Fitting a nanobody to a bacterial acylphosphatase

An arginine stands where a glycine-containing loop turns into a helix on the target, an acylphosphatase from an Acidobacteriota bacterium. The binder modelled against this site is a nanobody. All structures and outcomes here are computed predictions, untested by experiment.

Target sequence: MPREQRHIHIHGKVQGVGYRFFATRVARRLGLKGFIQNNRDGSVEATVEGEKSAIDEWIEELKEGPRYAEVTKIDQESKDFSGKLGDFDVKF

Starting nanobody: QLQLVESGGGLVQAGGSMRLSCAASGTIFNYVMGWHRQAPGKQRELVAKIFNGRTDYDDSVKGRFTISRDNTKNTVYLQMNSLKVEDTAVYYCAAIEPILFDRDYWGQGTQVTVSS

Modelled complex:
């Protein structure tokens, strides 16, 4: 199974609604590594790595998000798998 | 709205020890608590994090720094031992609200200066 790293930027009403913890719970269920953080501009940014199919599934769940989130856009960029990211967690 | 106030910084000789405190204005139960630092001309970096009894440290401070918390006093500590000149920075306390709200809070910072 192909593995990769993916960088994503999540736009909308996505801070202050439990988004990072939602994303972390889904990522851990799917065996993904990485981290997710809030940006000053109100967006959420994540770096994730693992099997490409698991990352795709994770992003599909993130498009809906938790209750009260309103996701308007998710930008993505694929990178080579690093193998250096730890267990998926929230980052400051 | 949670407020965080750091204290305990100052001047210390290399090889020495210092303990930072972060007093919160309200409960920090179930918050993710952490310490960051920013050296002149560098980006802010995570030093240590504590959540639900689990701790994580930057590799540069492992074995030298210890994060701890006292939920009854709503206070987080950073014990810093074997200090090096490169540990010189402004140290910030930070908090992430429990699951449902997930907001970030930051303190104003406390200067730590390690002299050779």
């Amino acid at each position: 199974m192909p593995r990769e790293q993916r960088h994503i930027h999540i736009h909308g009403k996505v801070q202050g609604v439990g988004y990072r913890f939602f994303a972390t719970r889904v990522a851990r269920r799917l065996g993904l590594k990485g981290f997710i953080q809030n940006n000053r501009d109100g967006s959420v940014e994540a770096t994730v790595e693992g099997e490409k199919s698991a990352i795709d599934e994770w992003i599909e769940e993130l498009k809906e998000g938790p209750r009260y989130a309103e996701v308007t856009k998710i930008d993505q960029e694929s990178k080579d798998f690093s193998g250096k990211l730890g267990d998926f967690d929230v980052k400051f | 709205q949670l407020q965080l106030v750091e204290s305990g910084g100052g001047l210390v000789q290399a090889g020495g020890s210092m303990r930072l405190s972060c007093a919160a204005s309200g409960t920090i139960f179930n918050y993710v608590m952490g310490w960051h630092r920013q050296a002149p001309g560098k980006q802010r970096e995570l030093v240590a994090k504590i959540f639900n009894g689990r701790t994580d440290y930057d590799d540069s401070v492992k074995g030298r720094f210890t994060i701890s918390r006292d939920n009854t006093k709503n206070t987080v500590y950073l014990q810093m031992n074997s200090l090096k000149v490169e540990d010189t920075a402004v140290y910030y306390c930070a908090a992430i609200e429990p699951i449902l709200f997930d907001r970030d809070y930051w303190g104003q910072g406390t200067q730590v200066t390690v002299s050779s």

Numbering runs sequentially along each chain and follows no antibody scheme. Mutations are always in the binder, and each variant is built on the best design so far, initially the starting nanobody.

Do K49N and R54Q, both in CDR2, make the predicted binding less effective?

Result: Yes, less effective. Lys49 forms a salt bridge with target Asp89, hydrogen-bonds to the Val90 backbone and rests against Phe92, while binder Arg54 sits near the like-charged target Arg28. The variant has no reliable placement. Asparagine is probably too short to replace lysine, though the two mutations are not tested separately.

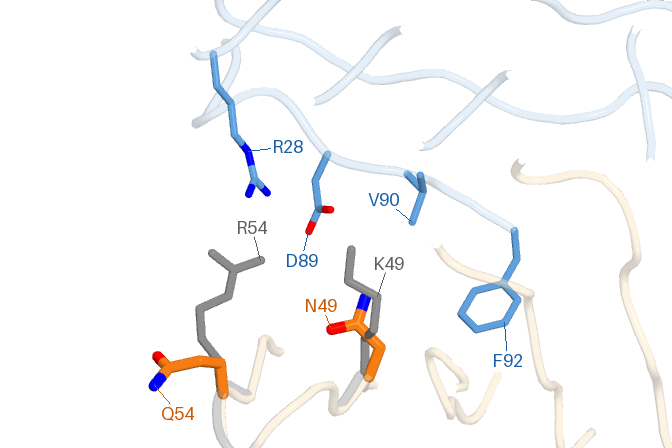
K49N and R54Q laid onto the earlier pose, with old side chains gray, new ones orange, and target Arg28, Asp89, Val90 and Phe92 blue. Here and below, any dashes link polar atoms that lie close in one sampled model; the discussion ignores those that don't recur across predictions.

Is the variant with D56S and I99R a stronger predicted binder than the best design so far?

Result: No, equivalent. Position 56 in CDR2 makes no lasting contact either way. In CDR3, Ile99 leans on target Phe21, whereas arginine only grazes Phe21 and Gly18, suggesting that the isoleucine contact is dispensable.

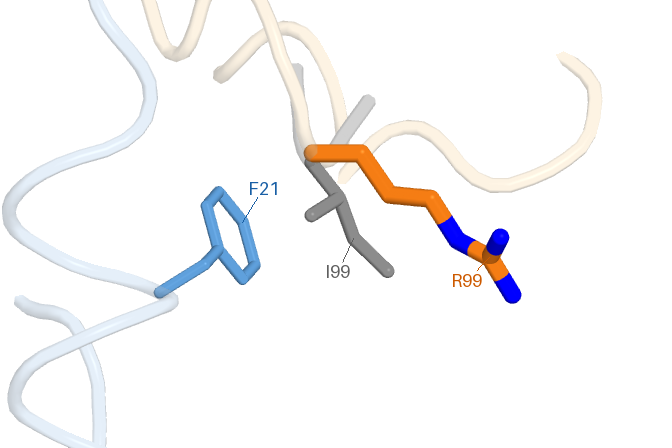
I99R beside target Phe21.

Would N30D with I99V be expected to give a better binder?

Result: No, an equivalent one. Neither residue at CDR1 position 30 engages the target steadily. The smaller Val99 just brushes target Val17, Gly18 and Phe21, again with no evident cost.

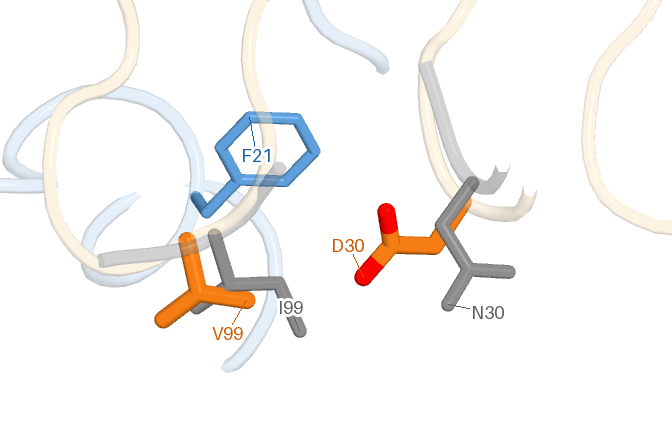
I99V and N30D, with target Phe21.

Should L100I with D102S, both in CDR3, be considered a predicted downgrade?

Result: Yes, a downgrade. Leu100 bonds to target Gly18 through its backbone, which isoleucine could also do. Binder Asp102 pairs with target Arg20 and hydrogen-bonds to the Tyr19 and Arg20 backbone. The start of a helix, with its exposed amide groups, suits a negative charge, so losing this one likely explains why the variant cannot be placed with confidence.

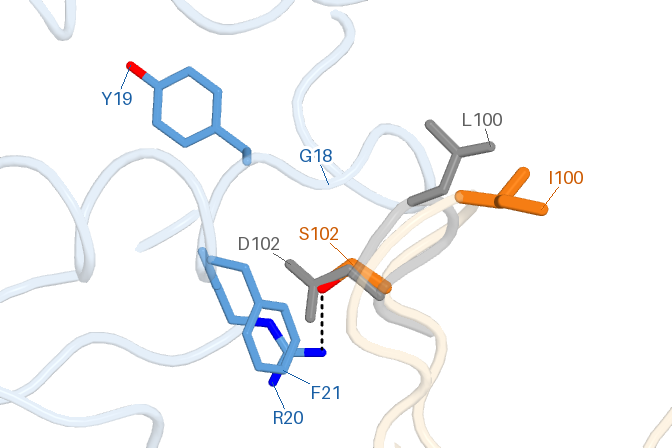
D102S and L100I, with target Gly18, Tyr19, Arg20 and Phe21.

Do R54S, I99V and L100F make the modelled binder better or worse?

Result: Neither; it stays comparable. Ser54 removes the like charge near target Arg28 without apparent benefit. Val99 still meets target Phe21, and Phe100 retains the backbone bond to target Gly18, which requires no particular side chain.

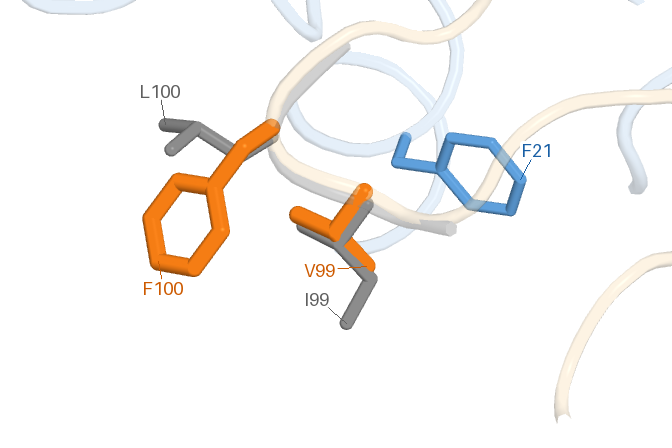
L100F and I99V near target Phe21.

Might the variant with G34D, I99V and F101Y be expected to bind more poorly?

Result: Yes, poorer binding is expected. Gly34 in CDR1 lies just within reach of target Phe92, and binder Phe101 shares a backbone hydrogen bond with target Val17. The variant's position is uncertain. Since I99V is tolerated elsewhere, suspicion falls on a charge crowded against Phe92 or on the added hydroxyl of Tyr101.

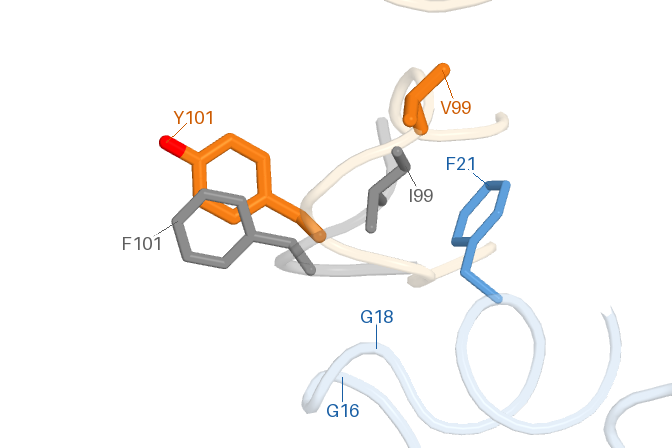
F101Y and I99V, with target Gly16, Gly18 and Phe21.

Do G34P and A94K render the nanobody less effective in the prediction?

Result: Yes, less effective. Gly34 and the CDR3 residue Ala94 leave room for target Phe92, whose ring lies against the alanine. No dependable complex emerges for the variant. Lysine may crowd that space, and proline may distort the strand beneath it.

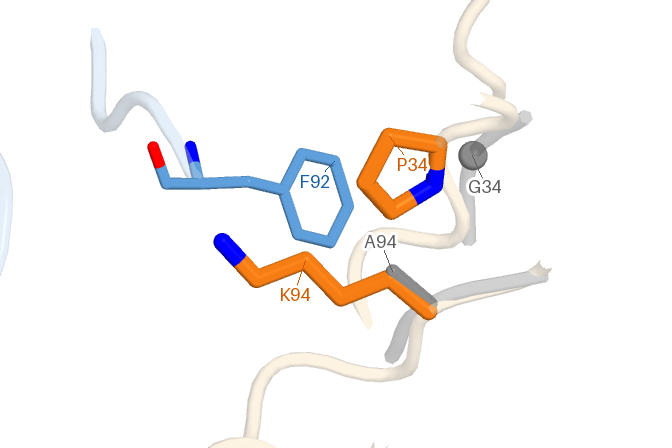
A94K and G34P overlaid on the earlier pose around target Phe92.

Is the variant with V32L and I99Y predicted to bind more strongly than the best design so far?

Result: Yes, more strongly. In CDR1, Val32 touches target Phe21 and Phe92, while leucine keeps only Phe92. Tyr99 maintains the Phe21 contact and binder Pro98 joins it, although Lys49 leaves Phe92 and the Asp102 backbone loses its bond to target Arg20. Larger side chains may cover the two rings better, but neither mutation can be credited alone. Both are carried forward.

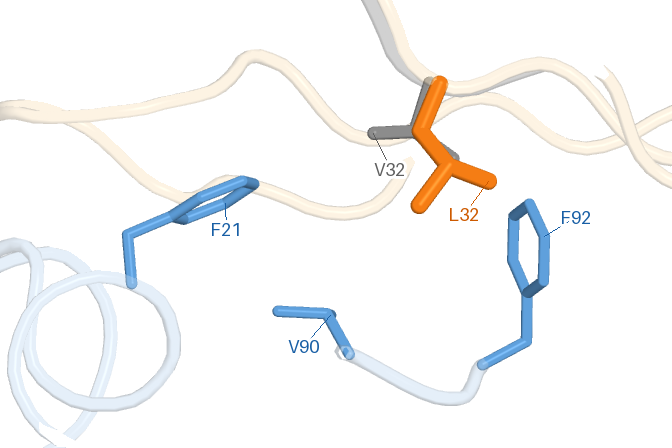
V32L with target Phe21, Val90 and Phe92.

Would ordering F51D with D104I give a better predicted binder?

Result: No, a far worse one. Phe51 in CDR2 lies against target Phe21, and Asp104 in CDR3 makes a salt bridge to target Arg20 and a hydrogen bond to Asn38. The variant finds no convincing fit. It puts a charge by a ring and a hydrocarbon by a charge, and either could be responsible.

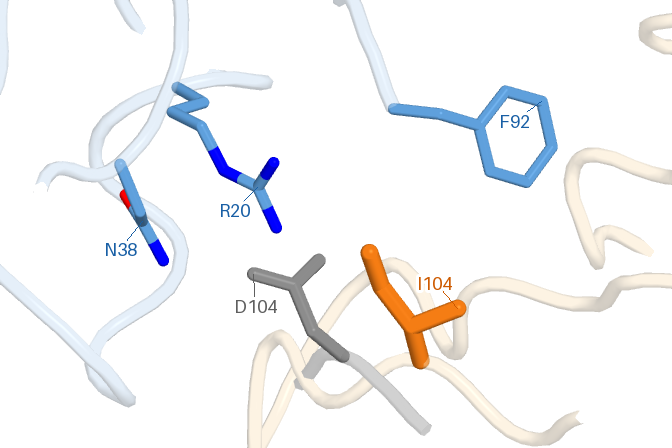
D104I with target Arg20, Asn38 and Phe92.

Does the variant with F51Y and P98L count as a computed downgrade?

Result: Yes, a downgrade. Both original residues press on target Phe21. Afterwards Tyr51 has no stable contact, and Leu98 only skims target Phe21 and Val90. Binder Ile96 shifts from Phe21 to Val90, and although the Asp102 backbone regains target Arg20, hydrogen bonds to Gly18 and Tyr19 disappear. Removing the proline may reshape CDR3.

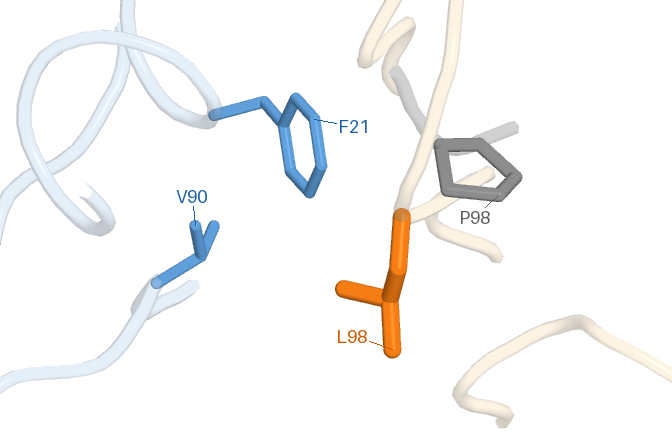
P98L with target Phe21 and Val90.

Do Y99P and D104R turn this into a better or a worse predicted binder?

Result: A much worse binder. Proline takes away the ring lying on target Phe21, and Arg104 sets a positive charge where aspartate pairs with target Arg20. With no trustworthy pose to inspect, repulsion and a bent loop are both plausible causes.

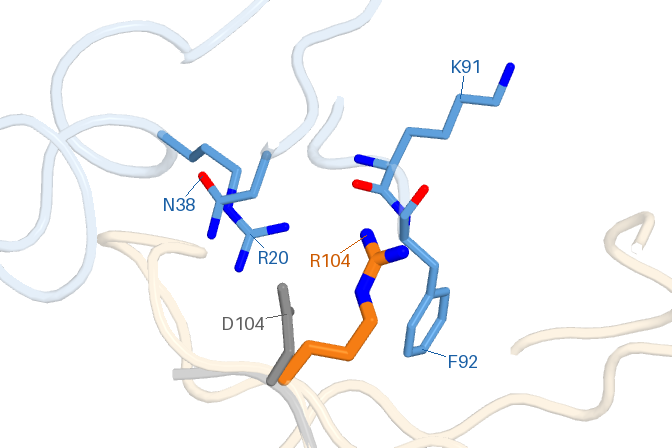
D104R superimposed on the earlier pose, with target Arg20, Asn38, Lys91 and Phe92.

Might R103W with D104N be expected to weaken binding?

Result: Yes, far poorer binding is expected. Arg103 has only a glancing contact with target Arg20, while Asp104 forms a salt bridge to it. The variant's binding mode is unresolved. Asparagine keeps the shape of aspartate without the charge, which points to the charge, though the bulky tryptophan may contribute.

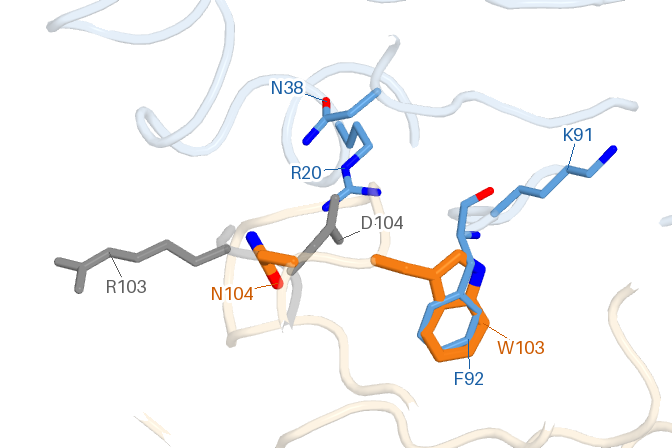
D104N and R103W on the earlier pose, with target Arg20, Asn38, Lys91 and Phe92.

Do I96Y, Y99L and D104W make the modelled binding less effective?

Result: Yes, much less effective. Ile96 in CDR3 nestles among target Arg20, Phe21 and Phe92, where tyrosine may not fit. The variant also gives up the Tyr99 ring and the Asp104 charge. It cannot be positioned reliably, so the blame remains shared.

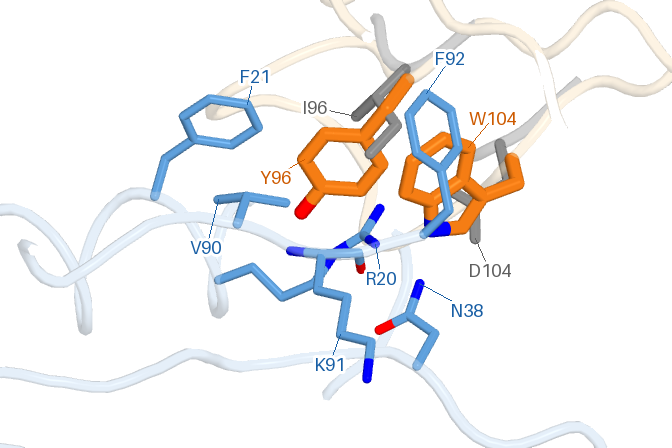
I96Y and D104W on the earlier pose, with target Arg20, Phe21, Asn38 and Phe92.

Is the variant with P98S and D104N a stronger predicted binder than the best design so far?

Result: No, far weaker. Ser98 retains little of the proline's contact with target Phe21. Asn104 still hydrogen-bonds to target Arg20, but the salt bridge and the bond to Asn38 are gone. A neutral hydrogen bond seems a poor substitute for the charge pair, although a looser loop may also matter.

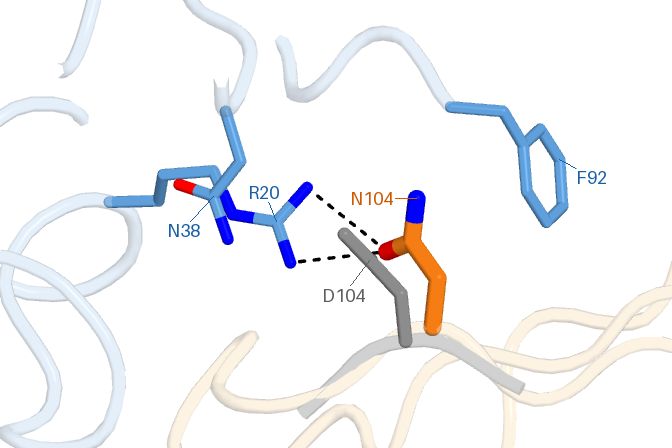
D104N with target Arg20, Asn38 and Phe92.

Would F51Y with L100P be expected to give a better binder?

Result: Yes, a better binder. Tyr51 keeps the aromatic contact with target Phe21, and Pro100 keeps the backbone bond to target Gly18. Binder Tyr99 now reaches Gly18 and the Asp102 backbone bonds to target Arg20 again, while Pro98 leaves Phe21. Proline may stiffen CDR3 in a useful shape. The earlier loss with F51Y therefore probably reflects its pairing with P98L. F51Y and L100P are carried forward.

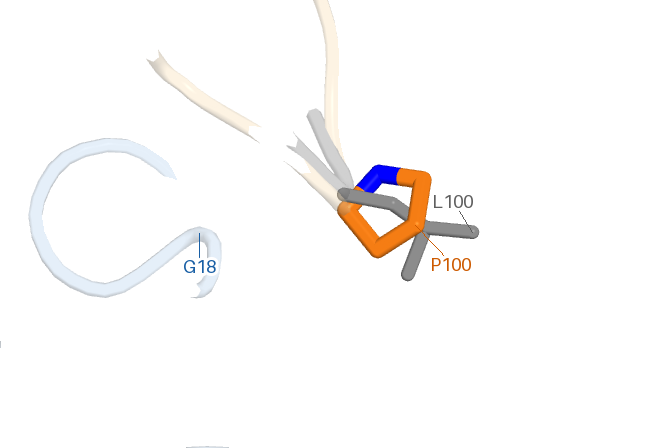
L100P beside target Gly18.

Should the variant with F29I, D56T and R103N be considered a predicted downgrade?

Result: No, an upgrade. Positions 29 in CDR1 and 56 in CDR2 have no persistent contact before or after, and Asn103, like arginine, only skirts target Gly16 and Arg20. These contacts do not explain the gain. Elsewhere, binder Asp102 adds hydrogen bonds to the backbone of target Gly16, Val17 and Gly18, perhaps by settling deeper into that loop. Its packing against Arg20 lapses, as does that of framework Leu46 against target Phe92. All three mutations are carried forward.

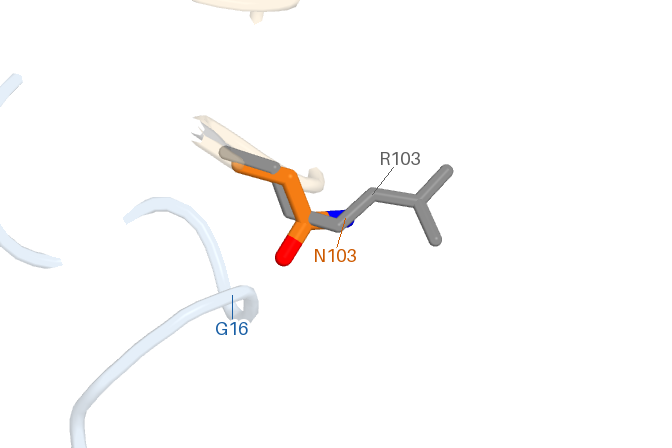
R103N near target Gly16.

Do G34F and D102H make the computed binding better or worse?

Result: Far worse. Histidine removes the carboxylate held by the target backbone from Gly16 to Arg20, along with its salt bridge. Phe34 adds a ring where glycine leaves room for target Phe92. Either could account for the lack of a credible complex.

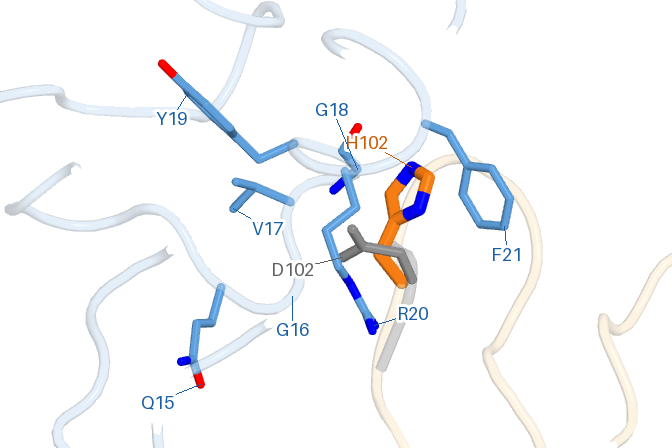
D102H on the earlier pose, with target residues Gln15 through Phe21.

Might the variant with I96T and N103D be expected to bind more poorly?

Result: Yes, much poorer binding is expected. Threonine offers less nonpolar surface than Ile96 to target Arg20, Phe21 and Phe92. Asp103 replaces a marginal contact with a negative charge between binder Asp102 and Asp104. Both could hurt, but the pose is too uncertain to tell.

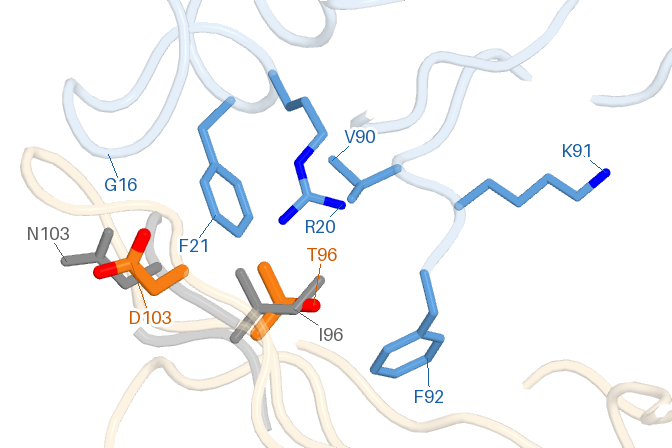
I96T and N103D, with target Gly16, Arg20, Phe21 and Phe92.

The best design overall carries F29I, V32L, F51Y, D56T, I99Y, L100P and R103N. It is predicted to bind far better than the starting nanobody, with a confidently modelled interface.

Its sequence: QLQLVESGGGLVQAGGSMRLSCAASGTIINYLMGWHRQAPGKQRELVAKIYNGRTTYDDSVKGRFTISRDNTKNTVYLQMNSLKVEDTAVYYCAAIEPYPFDNDYWGQGTQVTVSS

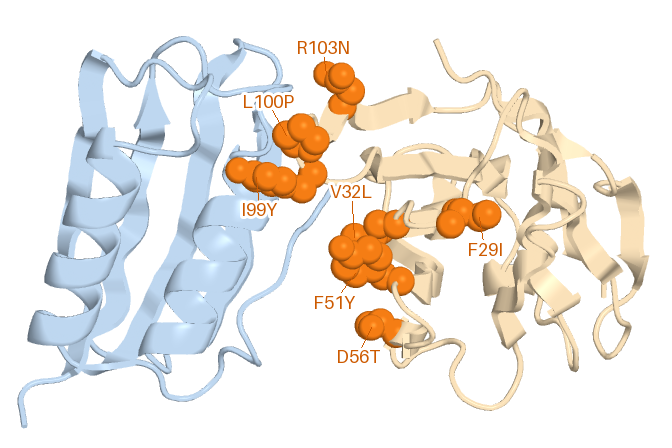
The whole final complex, with the target pale blue, the binder pale orange and the mutated side chains as orange spheres.

For this target, the predictions favor two aspartates around its Arg20. Binder Asp102 also gathers backbone hydrogen bonds from the preceding target loop, and Asp104 supplies another salt bridge. Every variant replacing either fares worse, though always with other mutations present. Binder Lys49 appears to need its length and charge to reach target Asp89 and Val90.

The predictions also favor nonpolar cover for target Phe21 and Phe92. Binder Leu32 and Ile96 span both rings, an aromatic residue at 51 meets Phe21, and Ala94 joins framework His36 and Trp106 around Phe92. Binder positions 100 and 101 contribute through their backbones, with proline accepted at 100. Position 99 tolerates variety, and its tyrosine ends up against target Gly18 and Pro66. The changes to avoid in the binder are bulk or charge at Gly34 and Ala94, polar or oversized replacements for Ile96, removal of Pro98, and loss of the negative charge at 102 or 104.